# Mutations in a nanobody designed against a periplasmic heavy metal sensor

Target, a periplasmic heavy metal sensor from Acidobacteriaceae: MTGNSTASGSSSGSGVQFGPPRRWWDDKSAMKTVGISSEQKKNMDAIFDANKPAILSSYQSFLKEQSKLSAISKNSQADKASLFAQIDAVNQARASLQKTVAQMYLEIRQVMSSQQIEKLEKLQ

Starting nanobody, numbered sequentially along the chain: DVQLVESGGGSVQAGGSLRLSCAASGRTRNVNAMAWFRQAPGKEREFVVAINWLGDTTSYADSVKGRFTISVDNAKDTVYLQMNSLKPEDTAVYYCAALRFDLETLDPKIYWGLGTQVTVSS

In silico complex, binder last:
């Protein structure tokens, strides 16, 4: 039970992946296929470590704001101002999360050649 | 398209332990983070713990730090919550959440499980 069935959003089985869903450069098979050097891996590790706190913080904030909006939607006494403010809060948290993920994605790709990026996209 | 199934809930006495599991299925390749939330009767759903997509970075709510431990088995797409030194205040329905990004637009999608009941008695 619960009013927390799935949050709706777009889901596509096609298109270009923006970044690794995992630390793919720790996978020996993926590293070999893409041709990632040990120096590149070291740089990618540093980029990941530098971005982790912001991404996790943004993720927690987004989940929290979504949870609050769900609670308001179940409250028959919720007023318009509270609802609209919470919608705004959710969207601000969403944008922040998108930016922190995009930041890491762009930094990781900057240590790669275009040929390596093409190989990575075929794997993912 | 991500389905989450929680298990491991039940009743225990204060001081006891429980281990919750959350098995993910469907389009799990792009799940970027997992979290546990809980909701006690009459209260808002509250954050318990989150773990990043590699299982190497965690963040705990202050109320559970030192007592709860999250871990992930990426081969099984399953996250676990070990709950030790349980208190009556931990009584709640525990919900698993997964964050997946649309890789073309970076739109985040949240998937929630149906929850599992944890009851801690005197």
């Amino acid at each position: 039970m619960t009013g927390n069935s799935t949050a709706s959003g777009s889901s596509s089985g096609s298109g270009v992946q923006f970044g690794p869903p995992r630390r793919w450069w720790d996978d020996k098979s993926a590293m070999k296929t893409v041709g990632i050097s040990s120096e590149q891996k070291k740089n990618m590790d540093a980029i990941f470590d530098a971005n982790k706190p912001a991404i996790l913080s943004s993720y927690q904030s987004f989940l929290k704001e979504q949870s609050k909006l769900s609670a308001i939607s179940k409250n028959s006494q919720a007023d318009k101002a509270s609802l609209f403010a919470q919608i705004d809060a959710v969207n601000q948290a969403r944008a922040s999360l998108q930016k922190t993920v995009a930041q890491m994605y762009l930094e990781i790709r900057q240590v790669m050649s275009s040929q390596q990026i093409e190989k990575l996209e075929k794997l993912q | 398209d991500v389905q989450l199934v929680e298990s491991g809930g039940g009743s225990v006495q204060a001081g006891g332990s429980l281990r919750l599991s959350c098995a993910a299925s469907g389009r799990t390749r792009n799940v970027n983070a997992m979290a546990w939330f809980r909701q006690a009767p009459g209260k808002e759903r509250e954050f318990v713990v989150a773990i990043n997509w590699l299982g190497d970075t965690t963040s705990y709510a202050d109320s559970v730090k030192g007592r709860f431990t999250i871990s992930v088995d990426n081969a099984k797409d399953t996250v676990y919550l070990q709950m030790n030194s349980l208190k009556p205040e931990d009584t709640a329905v525990y919900y698993c959440a997964a964050l997946r990004f649309d890789l073309e637009t970076l739109d985040p999608k949240i998937y929630w499980g149906l929850g599992t009941q944890v009851t801690v008695s005197s």

All structures and changes in binding described here are computed predictions, not measurements.

## N30L+L54V+R100N

N30L+L54V+R100N is expected to hurt binding relative to the starting design. In that design, the binder's Asn30 (CDR1) rests against target Pro21, its Leu54 (CDR2) meets target Arg23 and Phe48, and its Arg100 (CDR3) has no steady partner. The variant cannot be placed with confidence, so its contacts are unknown, although the shorter valine may reach Phe48 less well. The starting design remains the running best.

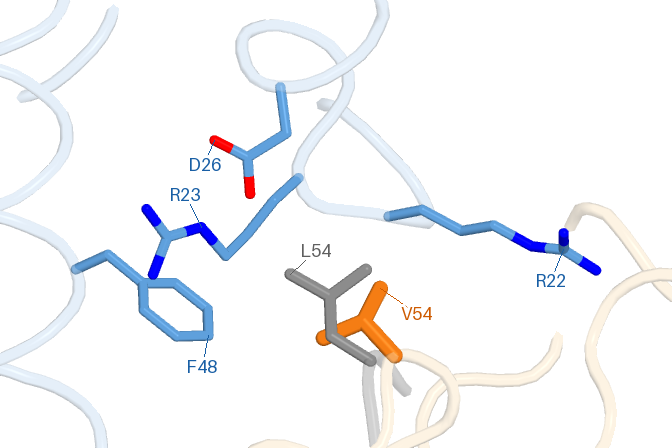
L54V, laid onto the earlier pose near target Arg22, Arg23 and Phe48, with the old side chain gray, the new one orange and target residues blue. Dashes in these pictures mark polar contacts in a single prediction; a bond that most other predictions lack is treated as absent in the text.

## N52M+L103P

This pair is predicted to stabilize the complex. In CDR2, Asn52 only grazes target Lys52, whereas methionine lies against target Ile55, Leu56 and Tyr59, a nonpolar surface suited to its flexible side chain. In CDR3, Pro103 gives up the backbone hydrogen bond from Leu103 to target Phe18 and finds no steady contact. The binder repositions, and its Leu54 leaves target Phe48. New packing or a stiffer loop could explain the gain, and both mutations enter the running best.

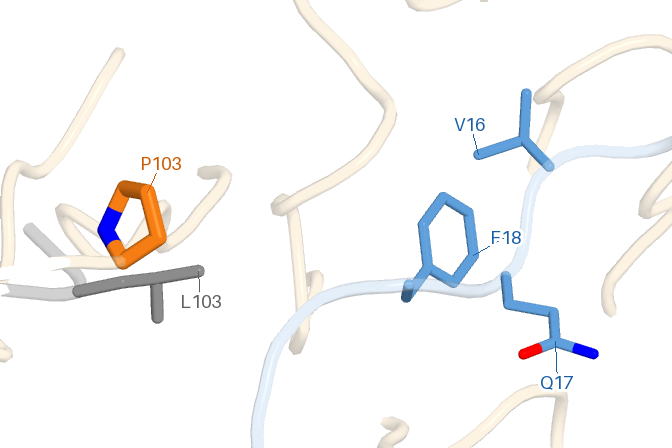
L103P beside target Val16, Gln17 and Phe18.

## N30R+T58G+L99F+F101V

With N30R+T58G+L99F+F101V, predicted binding is essentially unchanged. In CDR3, Phe99 keeps the leucine's contact with target Tyr59 but loses Phe62, while Val101 trades target Pro20 and Leu97 for Tyr59 and still meets the target's own Val101. The binder's Arg30 and Gly58 touch the target only lightly. As the binder moves, its Thr28 and Asn32 gain hydrogen bonds to target Arg22 and Tyr105, and its Ser59 loses one to target Gln60. Gains and losses appear to cancel, and the running best stands.

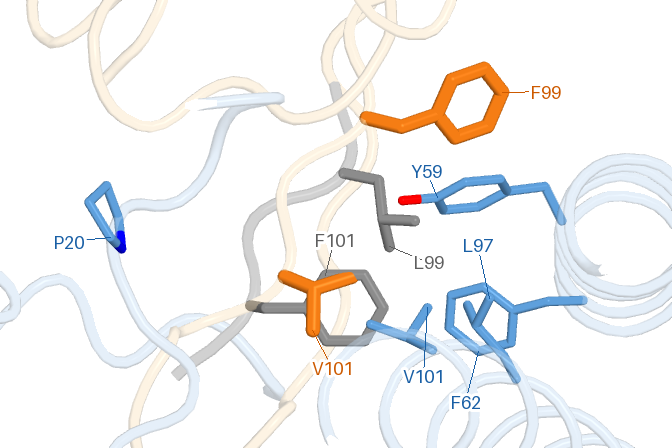
F101V and L99F among target Pro20, Tyr59, Phe62, Leu97 and Val101.

## A33F+T57R

A33F+T57R is expected neither to help nor to hurt. In CDR1, Phe33 adds target Ile55 to the alanine's contact with Tyr59. In CDR2, Thr57 lies against target Lys52 and Leu56, while arginine leaves Leu56, reaches Phe48 and forms a salt bridge with Asp49. It also approaches target Arg23, and that repulsion may offset the bridge. The binding position changes, and neither mutation is kept.

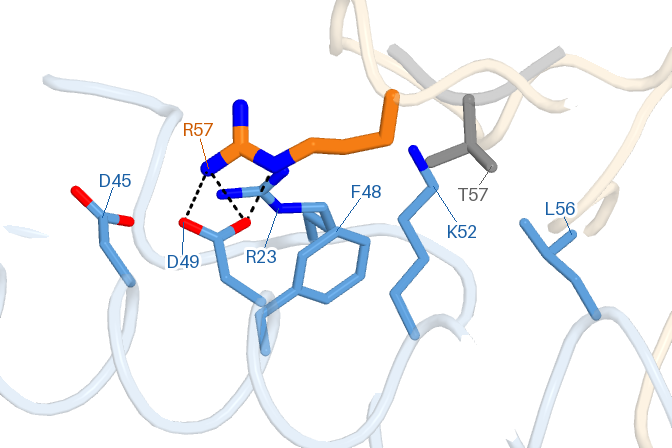
T57R with target Arg23, Asp45, Phe48, Asp49, Lys52 and Leu56.

## L99R+L106M

These CDR3 mutations are predicted to destabilize the complex severely. In the running best, Leu99 contacts target Tyr59 and Phe62, and Leu106 touches target Ala102 while its backbone hydrogen-bonds to Gln98. No reliable placement emerges for the variant. Forcing a charge against an aromatic patch is a plausible cause, though the methionine may also contribute. Both mutations are dropped.

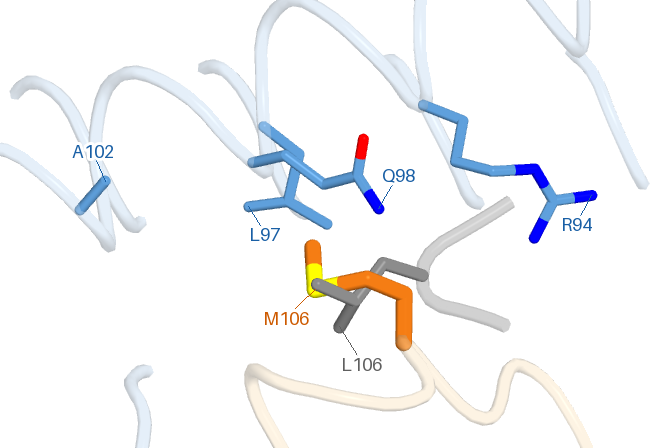
L106M near target Arg94, Leu97, Gln98 and Ala102.

## F101L+E104R

F101L+E104R is expected to help. The binder's Phe101 contacts target Pro20, Leu97 and Val101, and the leucine, in a shifted complex, sits against Tyr59 and Val101. Binder Glu104 has no steady partner, whereas arginine brushes the target loop from Val16 to Phe18. In CDR2, Met52 gains target Phe48 as Trp53 loses Phe48 and Ile55. Leucine may fit between the target helices better than a rigid ring, but its effect is not isolated. The pair is carried forward.

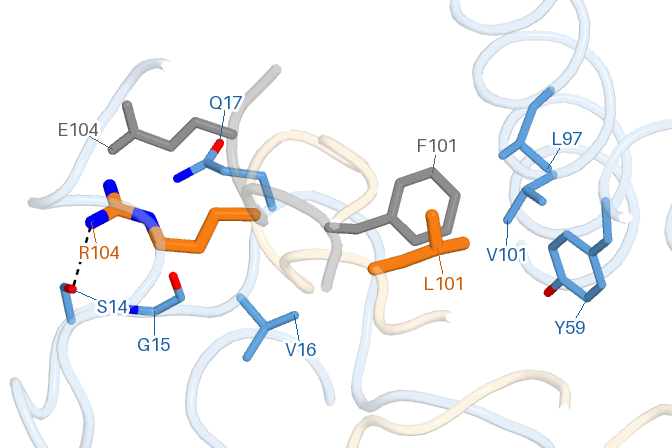
F101L and E104R with target Ser14 to Gln17, Tyr59, Leu97 and Val101.

## R29F+V31I+L101F+P103L

A large loss of predicted stability follows R29F+V31I+L101F+P103L. In CDR1, Arg29 and Val31 both hydrogen-bond through their backbones to target Arg22. Neither bond survives the binder's repositioning: Phe29 skims target Val16, Gln17 and Gln124, and Ile31 meets Phe18. In CDR3, Phe101 exchanges target Tyr59 for Leu97, and Leu103 moves from the proline's light contacts around Pro21 to Gln124. Detachment of CDR1 from Arg22 probably accounts for part of the loss, and the variant is set aside.

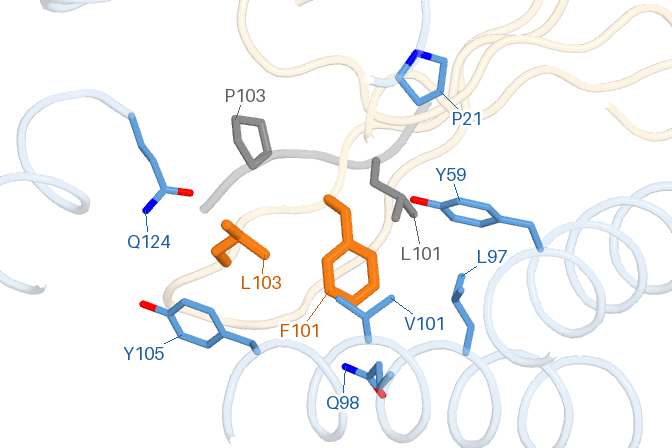
L101F and P103L with target Pro21, Tyr59, Leu97, Gln98, Val101, Tyr105 and Gln124.

## R29Y+N32Q+L99A+R100G

R29Y+N32Q+L99A+R100G is predicted to stabilize the complex. In CDR1, Tyr29 preserves the backbone bond to target Arg22, and the longer Gln32 adds a hydrogen bond to the existing contact with target Tyr59. In CDR3, Ala99 retains target Tyr59 and Leu63 but relinquishes Phe62 and Leu97, and Gly100 grazes Tyr59 where arginine had no steady contact. The neighboring Leu101 gains a backbone hydrogen bond to Tyr59 and a contact with target Gln98. Smaller residues may let CDR3 settle closer around the tyrosine. All four mutations join the running best.

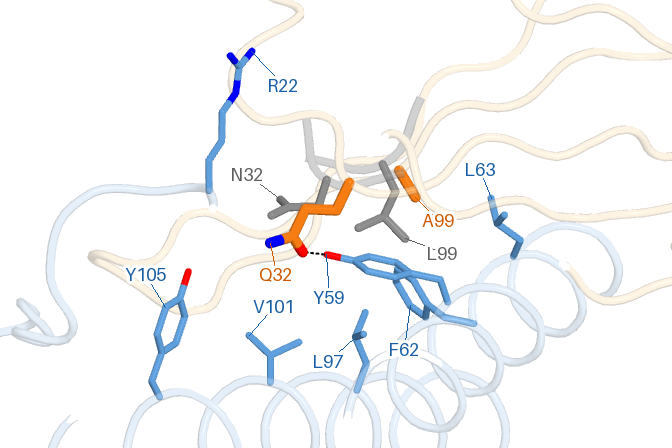
L99A and N32Q with target Arg22, Tyr59, Phe62, Leu63, Leu97, Val101 and Tyr105.

## N30S+G100K+L101V

This combination is expected to hurt. The binder's Val101 contacts target Tyr59, Leu97 and Val101 but lacks the leucine's backbone bond to Tyr59 and its contact with Gln98. Binder Ser30 and Lys100 remain marginal, like the residues they replace. Backbone bonds from binder Thr28 and Tyr29 to target Arg22, and from binder Arg104 to target Val16, also disappear. These losses seem to outweigh modest new CDR3 packing, so the running best is unchanged.

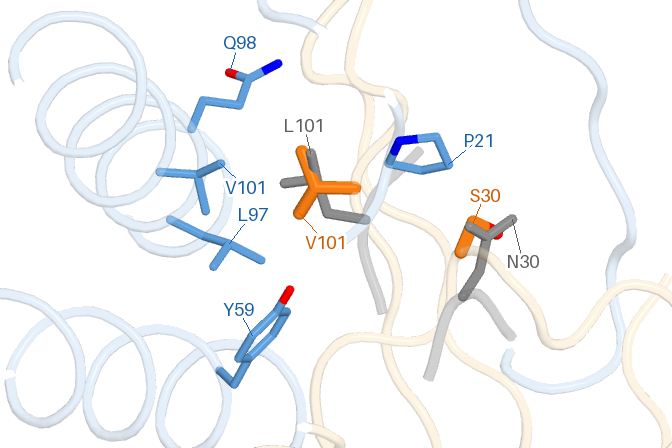
L101V and N30S near target Pro21, Tyr59, Leu97, Gln98 and Val101.

## P103V+I110V

P103V+I110V makes no appreciable difference to predicted stability. In CDR3, Val103 meets target Pro21 and Tyr105 just as the proline now does, suggesting that a compact nonpolar side chain suffices there. The shorter Val110 keeps target Phe62 and Leu63 but loses Gln66, while binder Thr57 picks up target Pro53. Neither mutation is retained.

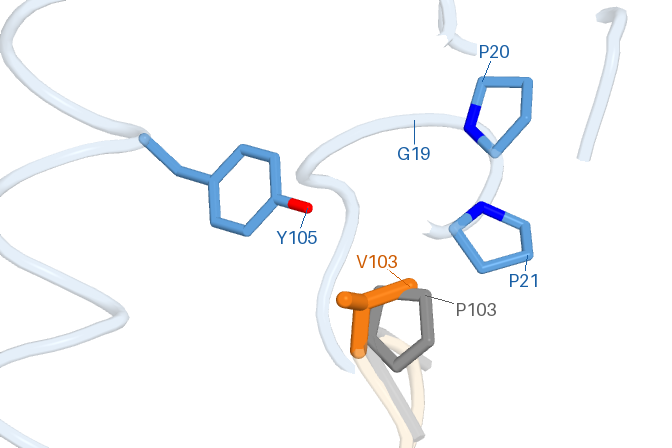
P103V beside target Gly19, Pro20, Pro21 and Tyr105.

## N30S+M34V+M52N

N30S+M34V+M52N is expected to help. In CDR1, Ser30 loses the asparagine's faint contacts with target Pro21 and Arg22, and position 34 has no steady partner before or after. In CDR2, restoring Asn52 replaces the methionine's packing against target Phe48, Ile55 and Leu56 with only glancing contacts. The mutated residues therefore do not directly explain the gain.

It may arise indirectly, since binder Trp53, Asp56 and Leu101 gain packing with target Arg23, Lys52 and Tyr59, respectively, although binder Gln32 loses its hydrogen bond to Tyr59. This variant becomes the running best, showing that Met52 is dispensable in this background.

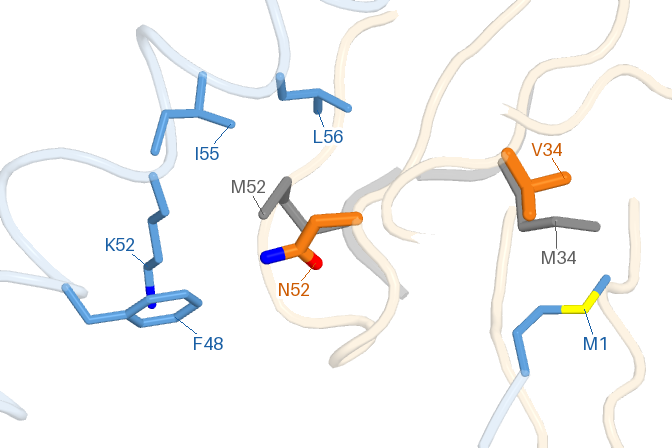
M52N and M34V with target Met1, Phe48, Lys52, Ile55 and Leu56.

## V34H+W53T+P103E

The complex is predicted to be less stable with V34H+W53T+P103E. The binder's Trp53 lies against target Arg22 and Arg23, where a broad aromatic ring suits the arginine side chains, and threonine makes no steady contact. Binder Glu103 keeps target Pro21 but loses Tyr105, and His34, like the valine, has no steady partner. The backbone bond from binder Val31 to Arg22 also goes. A weaker hold on this target loop is a likely cause, and the variant is not kept.

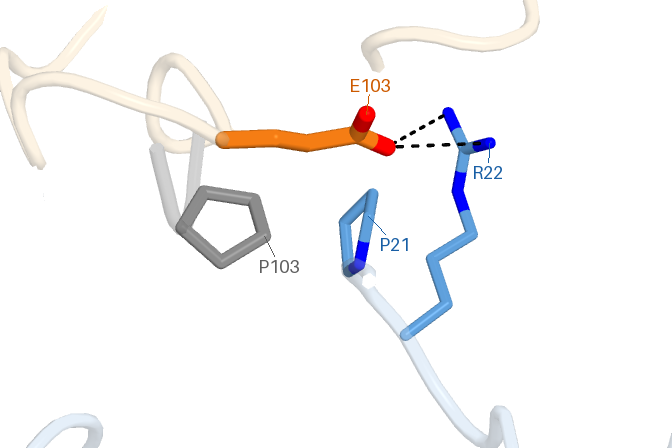
P103E near target Pro21 and Arg22, with the old binder laid onto the new pose.

## W53E+D56K+L101V+D102S

W53E+D56K+L101V+D102S is expected to hurt greatly, and the modelled arrangement is too uncertain to assign contacts. The mutations remove the binder's Trp53 ring from target Arg22 and Arg23 and shorten its Leu101 near target Tyr59. They also reverse the charge of binder Asp56, which forms a salt bridge with target Lys52, albeit close to target Asp49. Binder Asp102 has no steady contact to lose. Repulsion between the lysines could add to the cost of lost packing. The running best stands.

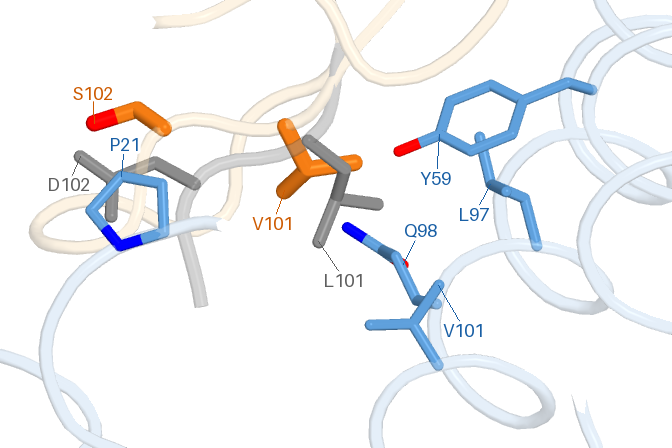
L101V and D102S, laid onto the earlier pose near target Pro21, Tyr59, Leu97, Gln98 and Val101.

## T57W+S59R

This CDR2 pair is predicted to destabilize the complex sharply. In the running best, Thr57 fits against target Lys52 and Leu56, and Ser59 hydrogen-bonds to target Gln60. The variant has no dependable binding position. Two much larger side chains may crowd the helix, although arginine was tolerated at binder position 57 earlier, so length alone is an incomplete explanation. Both mutations are discarded.

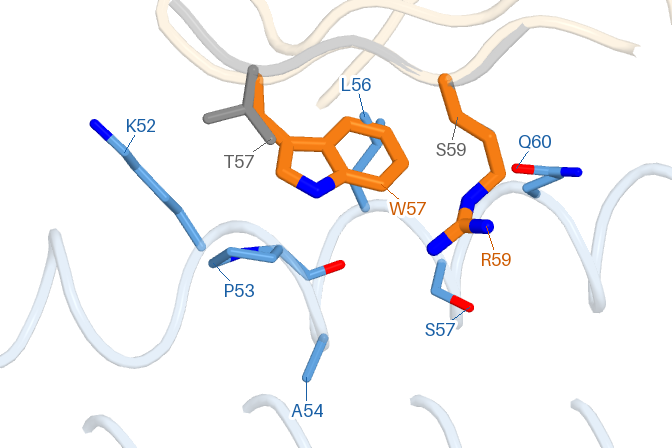
T57W and S59R, laid onto the earlier pose along target Lys52, Pro53, Ala54, Leu56, Ser57 and Gln60.

## D56N+G100P+D107I

Predicted binding suffers heavily with D56N+G100P+D107I, and the binder's placement becomes uncertain. In CDR2, asparagine lacks the charge behind the Asp56 salt bridge to target Lys52. In CDR3, Gly100 only brushes target Tyr59 and Asp107 has no steady partner, but proline restricts the backbone and could distort the loop beside Leu101. The individual effects cannot be separated, and none of the mutations is adopted.

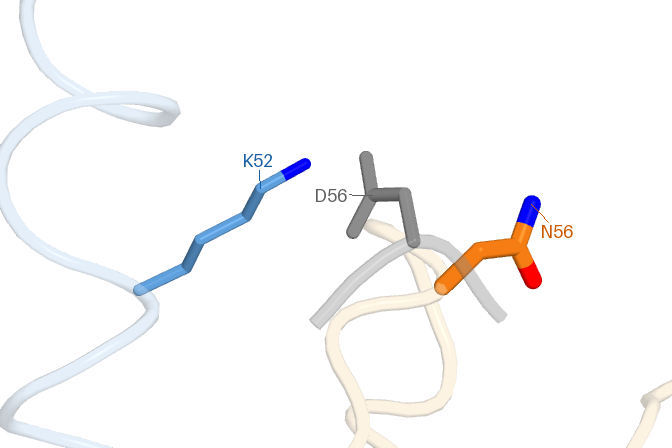
D56N beside target Lys52.

## I51V+L54F+A98H+R104Y

I51V+L54F+A98H+R104Y is expected to hurt substantially. In CDR3, Tyr104 replaces the arginine's hydrogen bond to target Gln124 with packing, and His98 loses the alanine's slight contact with target Leu63. In CDR2, Phe54 adds target Arg23 to the leucine's contact with Phe48, while position 51 still just grazes target Leu56. The binder shifts and gains contacts along the target helix, but its Thr28 and Tyr29 lose their backbone bonds to target Arg22. That exchange appears costly, and the running best is retained.

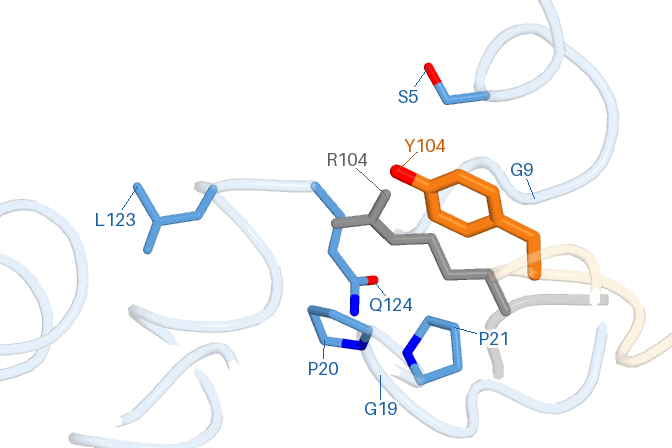
R104Y with target Ser5, Gly9, Gly19, Pro20, Pro21, Leu123 and Gln124.

## V31I+A33S+A97R+L106H

These mutations are predicted to destabilize the complex strongly, leaving no trustworthy model of the interface. In the running best, the backbones of Val31 and Leu106 hydrogen-bond to target Arg22 and Gln98, respectively, while binder Ala33 and Ala97 sit against target Tyr59 and Leu63. A long, charged arginine seems poorly suited to the space beside Leu63, and serine and histidine add further polarity. The variant is not carried forward.

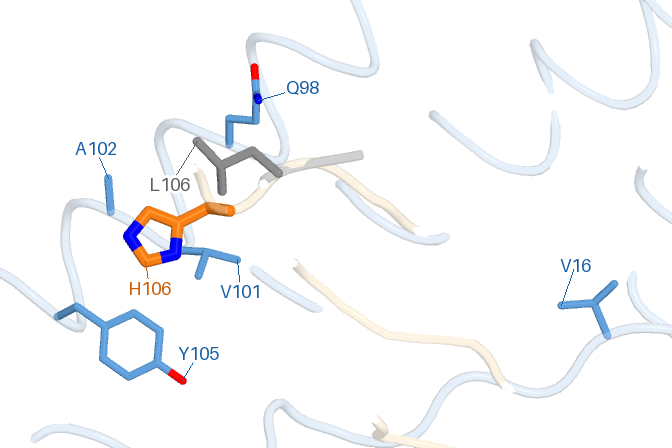
L106H near target Val16, Gln98, Val101, Ala102 and Tyr105.

## I51L+L54I+T57A

I51L+L54I+T57A, all in CDR2, is expected to hurt. Ala57 keeps target Lys52 but no longer reaches Leu56. Ile54 contacts target Arg23 as well as Phe48, and Leu51 stays at the margin of Leu56. The binder moves, regaining the hydrogen bond from its Gln32 to target Tyr59, but its Tyr29, Trp53 and Ala97 separate from target Pro21, Arg23 and Leu63. This scattered loss of packing may explain the decline, and the mutations are dropped.

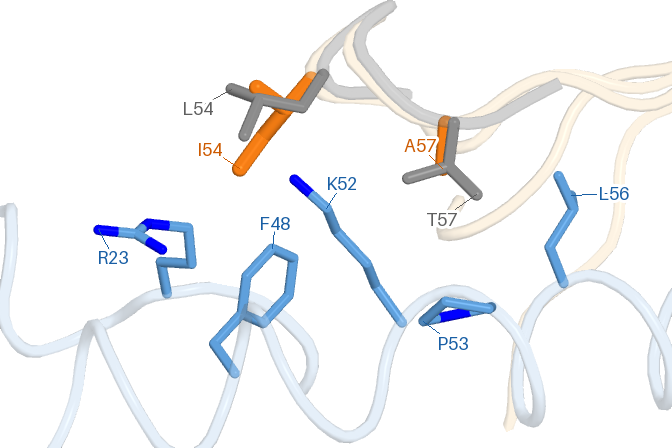
T57A and L54I with target Arg23, Phe48, Lys52, Pro53 and Leu56.

## The final design

The best design overall carries R29Y+N30S+N32Q+M34V+L99A+R100G+F101L+L103P+E104R, with position 52 back at asparagine. It is predicted to bind far better than the starting nanobody, and its interface is modelled with confidence.

Final sequence: DVQLVESGGGSVQAGGSLRLSCAASGRTYSVQAVAWFRQAPGKEREFVVAINWLGDTTSYADSVKGRFTISVDNAKDTVYLQMNSLKPEDTAVYYCAAAGLDPRTLDPKIYWGLGTQVTVSS

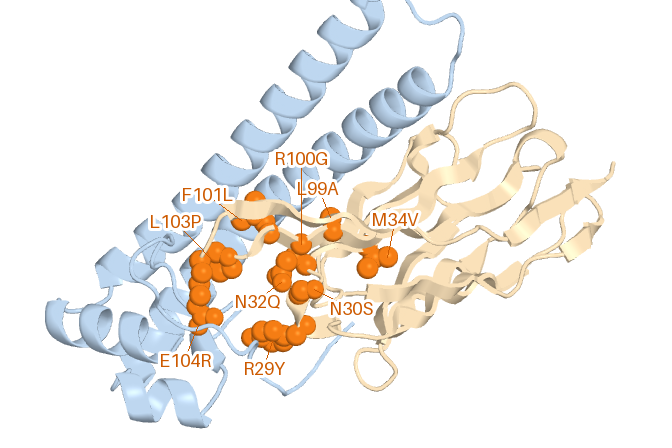
The whole final complex, with the target pale blue, the binder pale orange and side chains that differ from the start as orange spheres.

## What the predictions favor against this target

Because mutations were always combined, preferences at single positions are inferences. Around target Tyr59, Phe62, Leu63, Leu97 and Val101, the predictions favor close, mostly nonpolar packing. The binder supplies small residues at Ala33, Ala97, Ala99 and Gly100, with Gln32 against Tyr59 and with Phe37, Pro108 and Ile110 covering Phe62 and Leu63. Leucine is favored at binder positions 101 and 106, whose backbones bond to target Tyr59 and Gln98.

On the target loop from Pro21 to Arg23, they favor backbone hydrogen bonds from binder Thr28, Tyr29 and Val31 to Arg22, the aromatic Trp53 against both arginines, and a compact proline or valine at binder position 103. Nearby, binder Arg104 hydrogen-bonds to target Gln124. Along the helix, the favored CDR2 places Leu54 against target Phe48, an acidic Asp56 opposite target Lys52, Thr57 against target Leu56 and a small, polar Ser59 beside target Gln60.

The predictions argue against arginine at binder positions 97 and 99, proline or lysine at 100, bulky residues at 57 and 59 together, and loss of the Trp53 ring or the Asp56 charge. They also disfavor gaining contacts elsewhere at the expense of CDR1's hold on target Arg22.